# Redesigning a nanobody against a Magnetococcus L,D-transpeptidase domain

A tryptophan, the largest of the amino acids, lies on a strand at this binding site, near a helix that offers methionine, threonine and alanine. The target is an L,D-TPase catalytic domain-containing protein from Magnetococcus, and the binder is a nanobody. Structures and outcomes alike were computed rather than measured, with each effect judged from a predicted interface.

Target sequence: MSDSERIALGRRTLYQHGWQGARPALYLHGPSQQLFAYHGDGALWGRWRISTARHGFGNQDGSGCTPTGCHQLGDFIGDGEPIGMRFIGREPTGEVALTPLDPTADYITTRIIRLKGTETGINEGAGVDSFARYIYIHGTPHEAQLGQPVSHGCIRMKSAHLMTLFAGFAPGDQLYIDAGVA

Starting nanobody: QVQLQESGGGLVAAGGSLRLSCAASGNTSNILLMGWYRQAPGKERELVASIFRSGLAEYADSVKGRFTISRDNAKNTVYLAMASLKPEDTAVYYCAALLRLPSSSSGRRGPAEIYWGQGTQVTVSS

Folding the sequences together gives this model.
């Protein structure tokens, strides 16, 4: 699948799932580990390599998988903090982690955007709730690994790309997560 | 409202250099991010480079090491220095600015919208 075909697929998928084109929207293409950002008029404004879960896609609590389907962006956390600020429990630690000090540590850095599933029984509700599972979009000091599925469920981004996303999007904006063909 | 005026485009031989500028006017205090996009015939508009007010910059892989974005905050102007130009860089280059719109509710995160310039043609001949 070419990049042009992925861009068109993302736009089509967002419209099919209720995007009306007034606000920007996000499409995650799982097989390519890419996140696409569209302006409200449908024009592409961002295409970023990202990382999803090592264990693949799935909605069950405790699975370590990245959830699928329709989401909205929830809480935006970290406004005003420096790039690379490490978070624990959604609170800034005061430590800036621009390079990985422990290659096995799961660092949450820069900004956090929480995800809310909008599909009851699939990614919202008991046992499958993306928000209750603490699924985020967040930064990582492991930027060399982006493009490979290495997380424990969250969507990892390069900090510079996350800053652009964080600035341009708002709570309630749509995200569709496309696991691709099972 | 923000208006964006591009300049500096033109015809240049391969291996040459150009410097684009984009001046923002109007209500510029709400600009969060400025950048350059380009669109070649039959292709999607793509990000070339962007820069925050702080000076934090990001580049497309295809231009890293050849292009430099910079910003003069006092003039609300961004520049794109393009070196080692290739025929593949031929496109219309659009300035873009991301603005935070005023919120009707105090303390709420307001929406952001992107404003576009009219574009400037860059043509790189072999």
């Amino acid at each position: 699948m070419s990049d042009s075909e992925r861009i068109a697929l993302g736009r089509r998928t967002l419209y099919q799932h209720g995007w009306q084109g007034a606000r920007p929207a996000l499409y995650l293409h799982g097989p390519s580990q890419q996140l696409f950002a569209y302006h409200g008029d449908g024009a592409l404004w961002g295409r970023w390599r990202i990382s999803t879960a090592r264990h693949g896609f799935g909605n069950q609590d405790g699975s370590g998988c990245t959830p699928t389907g329709c989401h909205q962006l929830g809480d935006f956390i970290g406004d005003g903090e420096p790039i690379g600020m490490r978070f624990i429990g959604r609170e800034p630690t005061g430590e800036v982690a621009l390079t990985p000090l422990d290659p096995t540590a799961d660092y949450i850095t820069t900004r956090i955007i929480r995800l809310k599933g909008t599909e009851t029984g699939i990614n919202e509700g008991a046992g499958v709730d993306s928000f209750a599972r603490y699924i985020y979009i967040h930064g990582t000091p492991h930027e060399a690994q982006l493009g490979q599925p290495v997380s424990h469920g969250c969507i990892r981004m390069k900090s510079a790309h996350l800053m652009t996303l964080f600035a341009g999007f708002a709570p309630g904006d749509q995200l569709y997560i496309d696991a691709g063909v099972a | 409202q923000v208006q964006l005026q591009e300049s500096g485009g033109g015809l240049v031989a391969a291996g040459g250099s150009l410097r684009l500028s984009c001046a923002a006017s109007g209500n510029t205090s709400n600009i969060l991010l400025m950048g350059w996009y380009r669109q070649a015939p039959g292709k999607e508009r793509e990000l070339v480079a962007s820069i925050f007010r702080s000076g934090l910059a990001e580049y497309a892989d295809s231009v890293k090491g050849r292009f430099t974005i910079s910003r003069d905050n006092a003039k609300n102007t961004v520049y794109l220095a393009m070196a080692s130009l290739k025929p593949e860089d031929t496109a219309v280059y659009y300035c873009a600015a991301l603005l935070r719109l005023p919120s009707s509710s105090s303390g709420r995160r307001g929406p952001a919208e992107i404003y576009w310039g009219q574009g400037t043609q860059v043509t790189v001949s072999s």

Numbering is sequential along each chain rather than by an antibody scheme. At the start, the nanobody's framework lay against target W45 and H39, its CDR2 loop met the helix around M163, and its CDR3 covered that helix's end and reached F76. Every substitution below is in the nanobody, and each design was compared with the working design, the best one up to that point.

## R100W, R109F and I114Y

Together, these aromatic substitutions were predicted to impair binding severely. In CDR3, R100 had hydrogen-bonded to the backbone of target A167, R109 had formed a salt bridge with D79, and I114 had rested on H39 and W45. No reliable complex emerged. Lost arginine bonds and added bulk are both plausible causes.

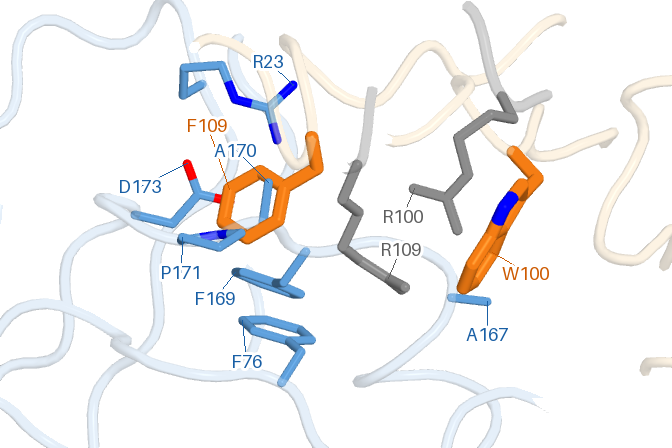
R109F and R100W overlaid on the earlier pose near target F76, A167 and P171, with old side chains gray, new ones orange and target residues blue. These views use one predicted model apiece and draw its polar contacts as dashes; the discussion ignores those that don't recur across predictions.

## F52R and P111A

This pair was predicted to be strongly deleterious, and the nanobody's placement became uncertain. F52 in CDR2 had covered target M163 and A167, while P111 in CDR3 only grazed R23. A charge probably suits that nonpolar helix face poorly, though losing proline could also have loosened CDR3.

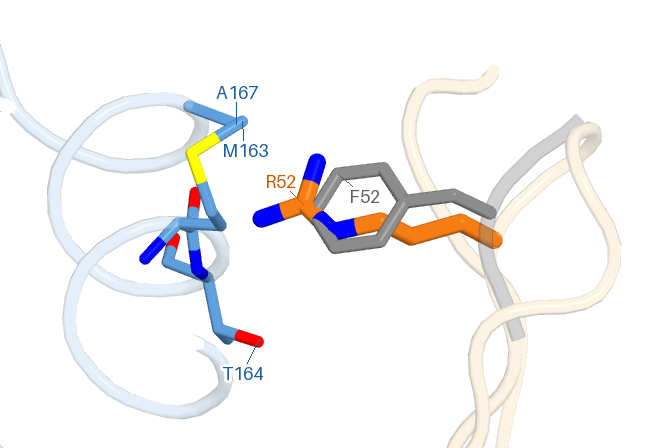
F52R beside target M163, T164 and A167.

## E58Q and L98Q

These glutamines were expected to reduce affinity sharply. E58 in CDR2 had paired with target K158 and hydrogen-bonded to H161, and L98 in CDR3 had lain against A167 and G168. Removing a charge and making a nonpolar contact polar could each be costly, but there was no dependable model to inspect.

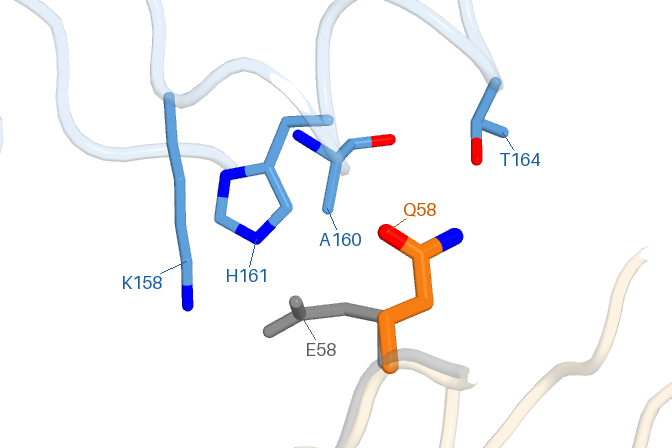
E58Q superimposed on the earlier pose, with target K158, A160, H161 and T164.

## F52L and I114V

A large improvement in binding was predicted for F52L with I114V, and this became the working design. L52 kept target M163 but released A167, while V114 kept H39 but released W45.

The smaller side chains may have let the nanobody settle differently. Its Y37 gained a hydrogen bond to target H39, E58 exchanged its K158 salt bridge for a bond to T164, and R100 reached the backbone of F169. Neither substitution can be credited alone.

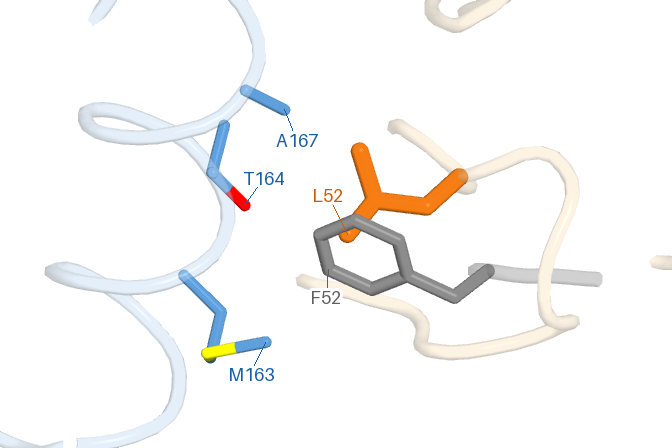
F52L next to target M163, T164 and A167.

## S106P and A112V

These CDR3 substitutions were predicted to be highly deleterious. Position 106 had no lasting target contact as serine or proline. V112 settled against target G168, which alanine had only brushed, but L98 lost that same residue and R100 lost its bond to F169. Proline may have reshaped the loop, or valine displaced its neighbors.

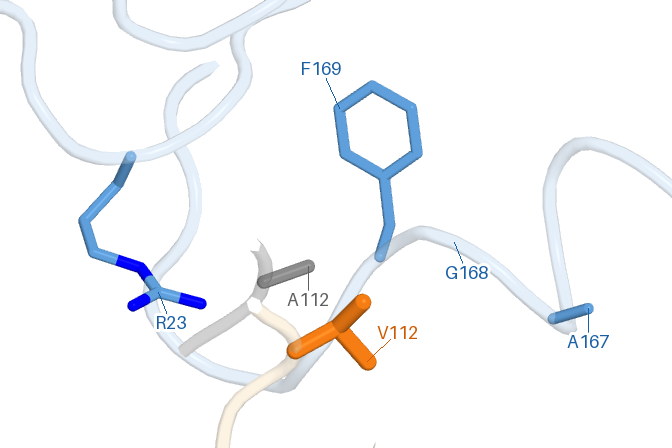
A112V with target R23, A167, G168 and F169.

## R108Q, R109P and A112V

Binding was predicted to be greatly impaired by this CDR3 combination, which had no convincing docked arrangement. R108 had made no consistent contact and A112 only marginal ones. R109, however, had lain across target F76, A170 and P171, paired with D79, and bonded to the backbone of F166 and F169. Proline cannot supply those polar interactions, although the loss cannot be assigned to it alone.

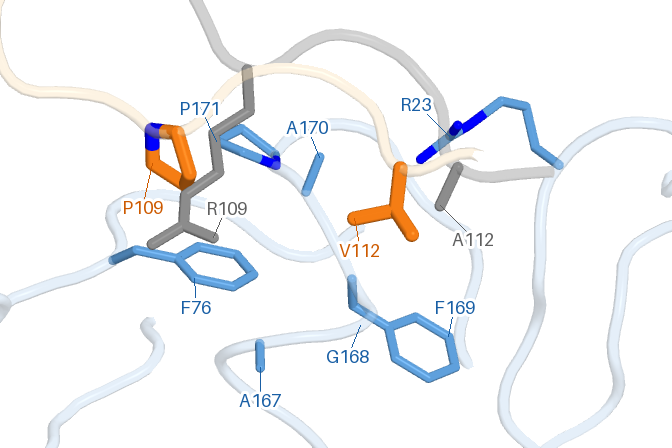
R109P and A112V near target F76, G168, A170 and P171.

## L32D, R108Q and R109P

This combination was expected to enhance affinity, and it became the working design. Where R108 had been unengaged, Q108 lay against target D75, F76 and P171 and hydrogen-bonded to the F76 backbone. P109 gave up arginine's polar bonds but retained F76, A170 and P171, while R100 picked up the F166 backbone. Proline's rigidity may have positioned the glutamine.

In CDR1, position 32 only skimmed the target as either leucine or aspartate. Yet the previous design differed only in having L32 and V112, so the value of Q108 and P109 apparently depended on their context.

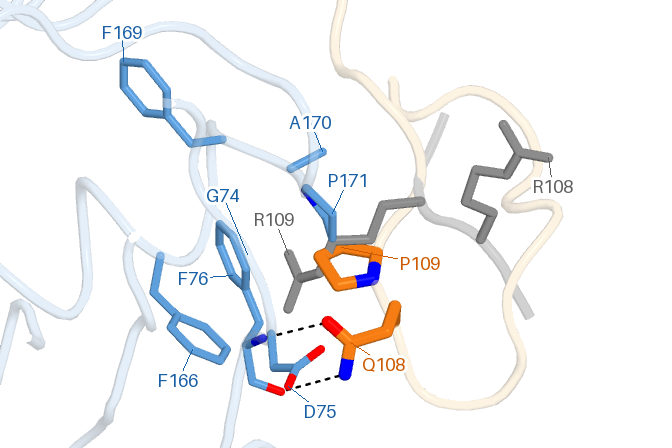
R109P and R108Q alongside target D75, F76, A170 and P171.

## R100K and P109G

A steep reduction in affinity was expected from this pair, and the complex could not be modelled reliably. R100 had been bonded to the backbone of target F166, A167 and F169, where the helix ends. Arginine's broad guanidinium group can span several carbonyl oxygens more readily than lysine's amine. Glycine also removed the ring that P109 had placed against F76, A170 and P171.

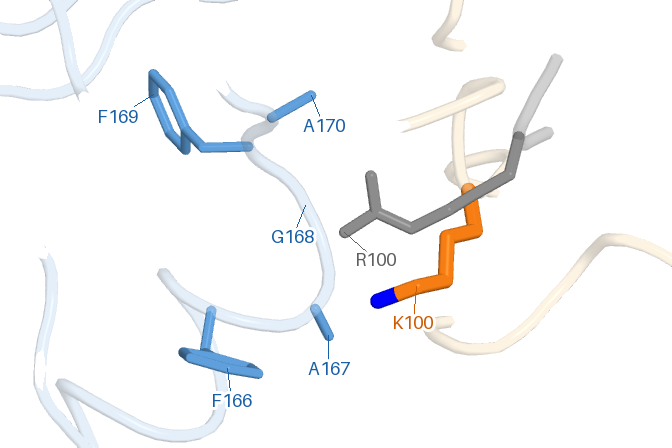
R100K by target F166, A167 and F169.

## S50G and L52P

These CDR2 substitutions were predicted to be very deleterious. S50 had been just within reach of target T164, and L52 had rested on M163. No trustworthy pose resulted. A flexible glycine close to a constrained proline may have distorted the backbone that presents CDR2 to the helix.

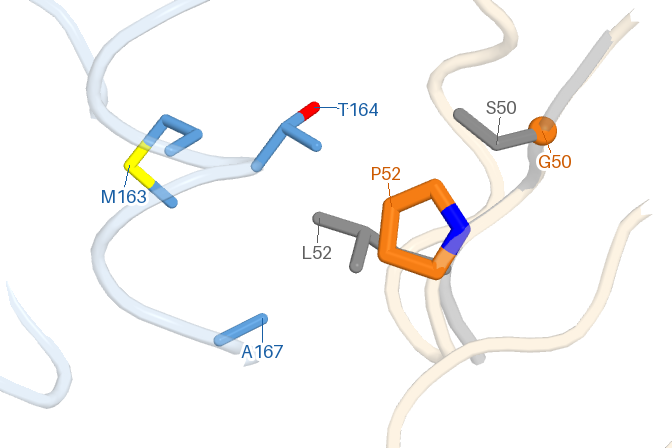
L52P and S50G laid over the earlier pose, near target M163, T164 and A167.

## L52F, Q108H and P111Q

This set was predicted to impair binding substantially. The restored F52 still met target M163, and position 111 stayed peripheral. H108, however, lost glutamine's hold on F76 and only grazed D75 and P171. Nearby, P109 left P171 and R100 lost its bonds to A167 and F169. Histidine's ring may fit here less well than a flexible amide, though it was not tested alone.

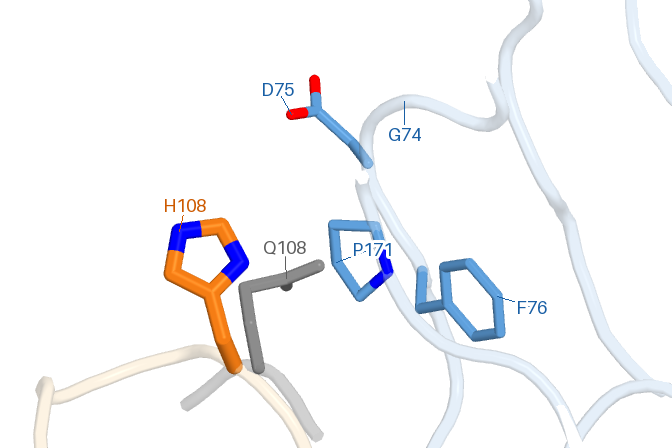
Q108H with target G74, D75, F76 and P171.

## R100Y and V114I

Affinity was expected to fall markedly with R100Y and V114I, and no credible pose was found. Tyrosine could hardly reproduce arginine's bonds to the backbone of target F166, A167 and F169. Isoleucine added bulk where V114 met H39, but it had been accommodated in the starting nanobody, making R100Y the likelier cause.

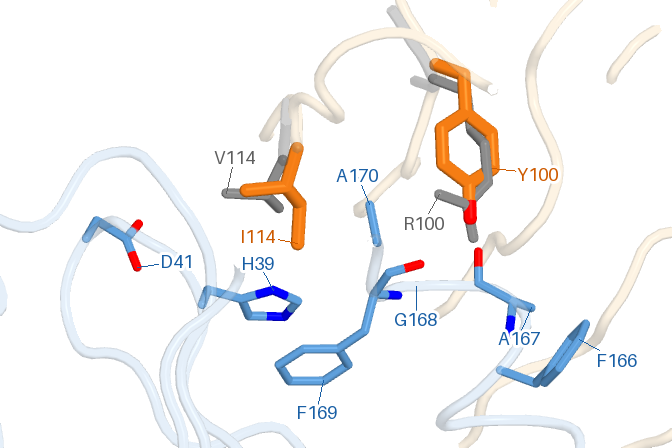
R100Y and V114I placed on the earlier pose, with target H39, D41, F166, A167 and F169.

## S29F and A112V

This pair was predicted to be beneficial and was carried forward as the working design. V112 rested on target G168, which alanine had scarcely reached, and glycine's lack of a side chain plausibly left room for it. E58 also gained a hydrogen bond to target W48 and contact with T164.

Position 29 in CDR1 made no persistent contact before or after, so the contacts cannot explain any contribution from it. A112V had also appeared in designs that fared much worse, so it was no guarantee of improvement.

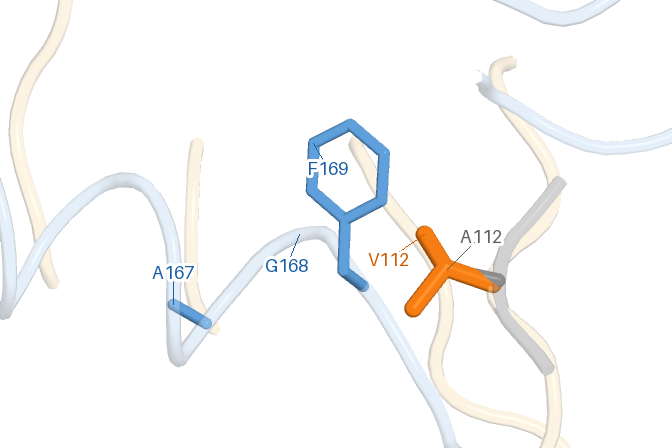
A112V beside target A167, G168 and F169.

## L52R and E58A

The prediction for these CDR2 substitutions was strongly deleterious, with no dependable binding geometry. Arginine again put a charge where a nonpolar residue had met target M163. Alanine removed both E58's hydrogen bond to W48 and its contacts with H161 and T164. Either could have weakened the grip on the helix.

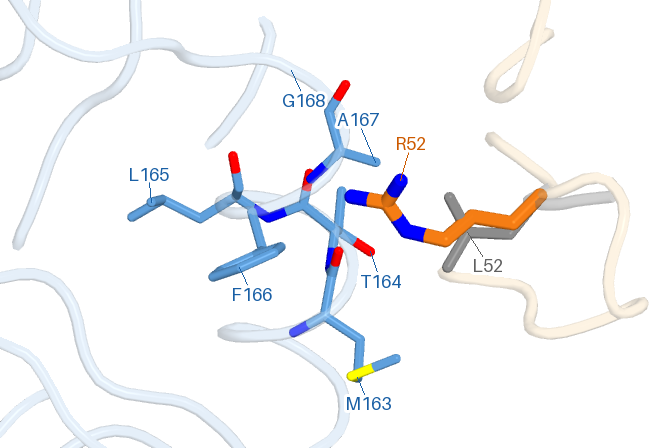
L52R overlaid on the earlier pose, next to target M163, T164 and A167.

## G110L and V112T

These CDR3 substitutions were expected to reduce affinity considerably. G110 had only brushed target A170, whereas L110 bonded to R23 through its backbone. T112 kept valine's contact with G168 and added hydrogen bonds to R23 and the G168 backbone.

Meanwhile, R100 lost its bond to target F166, and framework W116 lost one to D41. The new bonds may have come at the price of shifting better-placed ones.

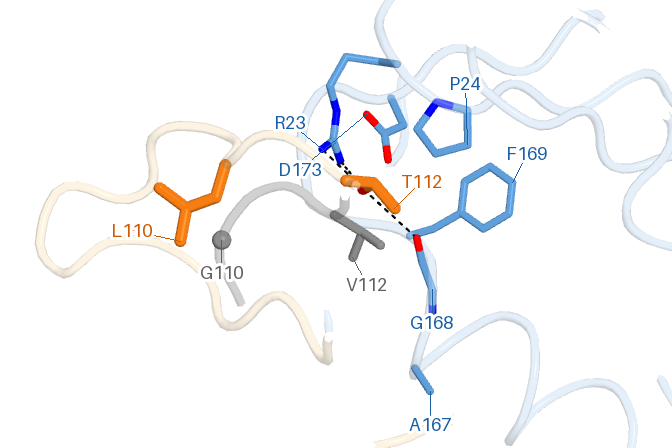
V112T and G110L near target R23, P24 and G168.

## S50A and R100K

Here binding was predicted to be heavily impaired. A50 lost serine's faint contact with target T164. K100 lay against A167 but made none of arginine's backbone bonds, while L98 left H39 and W116 lost its bond to D41. With so little contact at stake at position 50, the result suggests that positive charge alone is not enough at position 100.

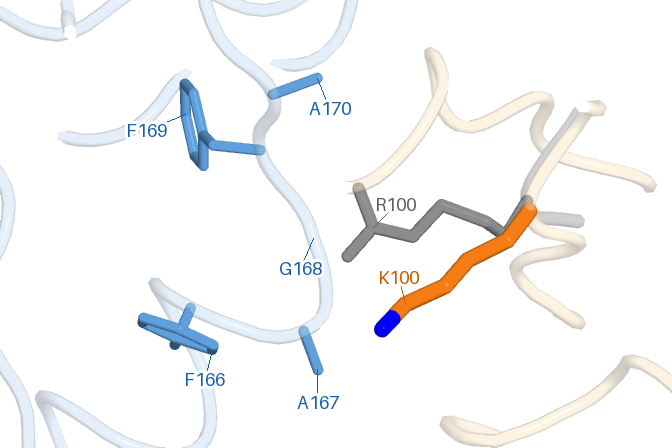
R100K with target F166, A167, G168 and F169.

## L52D and G110H

This pair was predicted to be severely deleterious, leaving the pose unresolved. Aspartate replaced the leucine on target M163 with a short, charged group that is costly to bury. Histidine replaced a glycine at the fringe of A170, perhaps restricting the shape of CDR3.

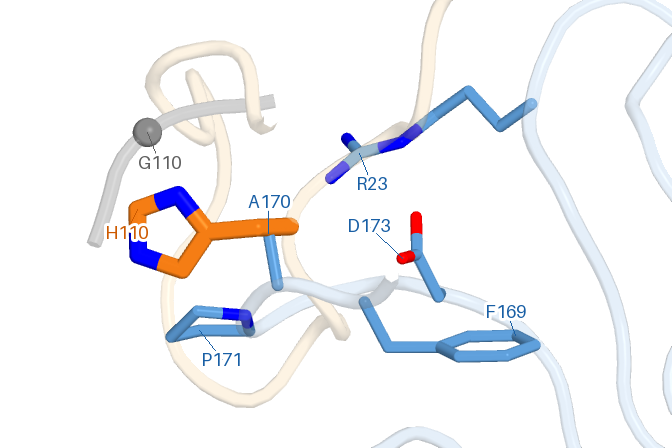
G110H superimposed on the earlier pose, near target R23, A170 and P171.

## What this target wants from a binder

The best design overall carried S29F, L32D, F52L, R108Q, R109P, A112V and I114V. Its interface was modelled with confidence, and its predicted binding was much better than that of the starting nanobody.

Final nanobody: QVQLQESGGGLVAAGGSLRLSCAASGNTFNIDLMGWYRQAPGKERELVASILRSGLAEYADSVKGRFTISRDNAKNTVYLAMASLKPEDTAVYYCAALLRLPSSSSGQPGPVEVYWGQGTQVTVSS

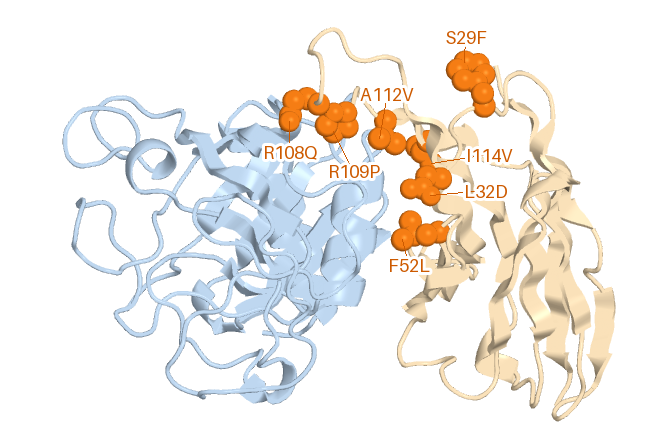
The whole final complex, with the target pale blue, the nanobody pale orange and side chains that differ from the start as orange spheres.

Because substitutions came in groups, preferences at single positions remain inferences. The predictions favor arginine at nanobody position 100, bonding to the backbone of target F166, A167 and F169. They favor glutamine at 108 and proline at 109 against target F76 and P171, and, in a suitable context, valine at 112 over G168.

Along the helix, they favor a nonpolar residue such as leucine at 52 against target M163, and glutamate at 58 reaching W48, H161 and T164. Nanobody Y37, L98, V114 and W116 gathered around target H39, while L33, Y37 and L47 covered W45 and E44 paired with R11.

The predictions argue against replacing R100, even with lysine, putting a charge or proline at 52, removing E58, or enlarging G110. They favor preserving the backbone bonds around the helix end and F76 over adding new ones toward target R23.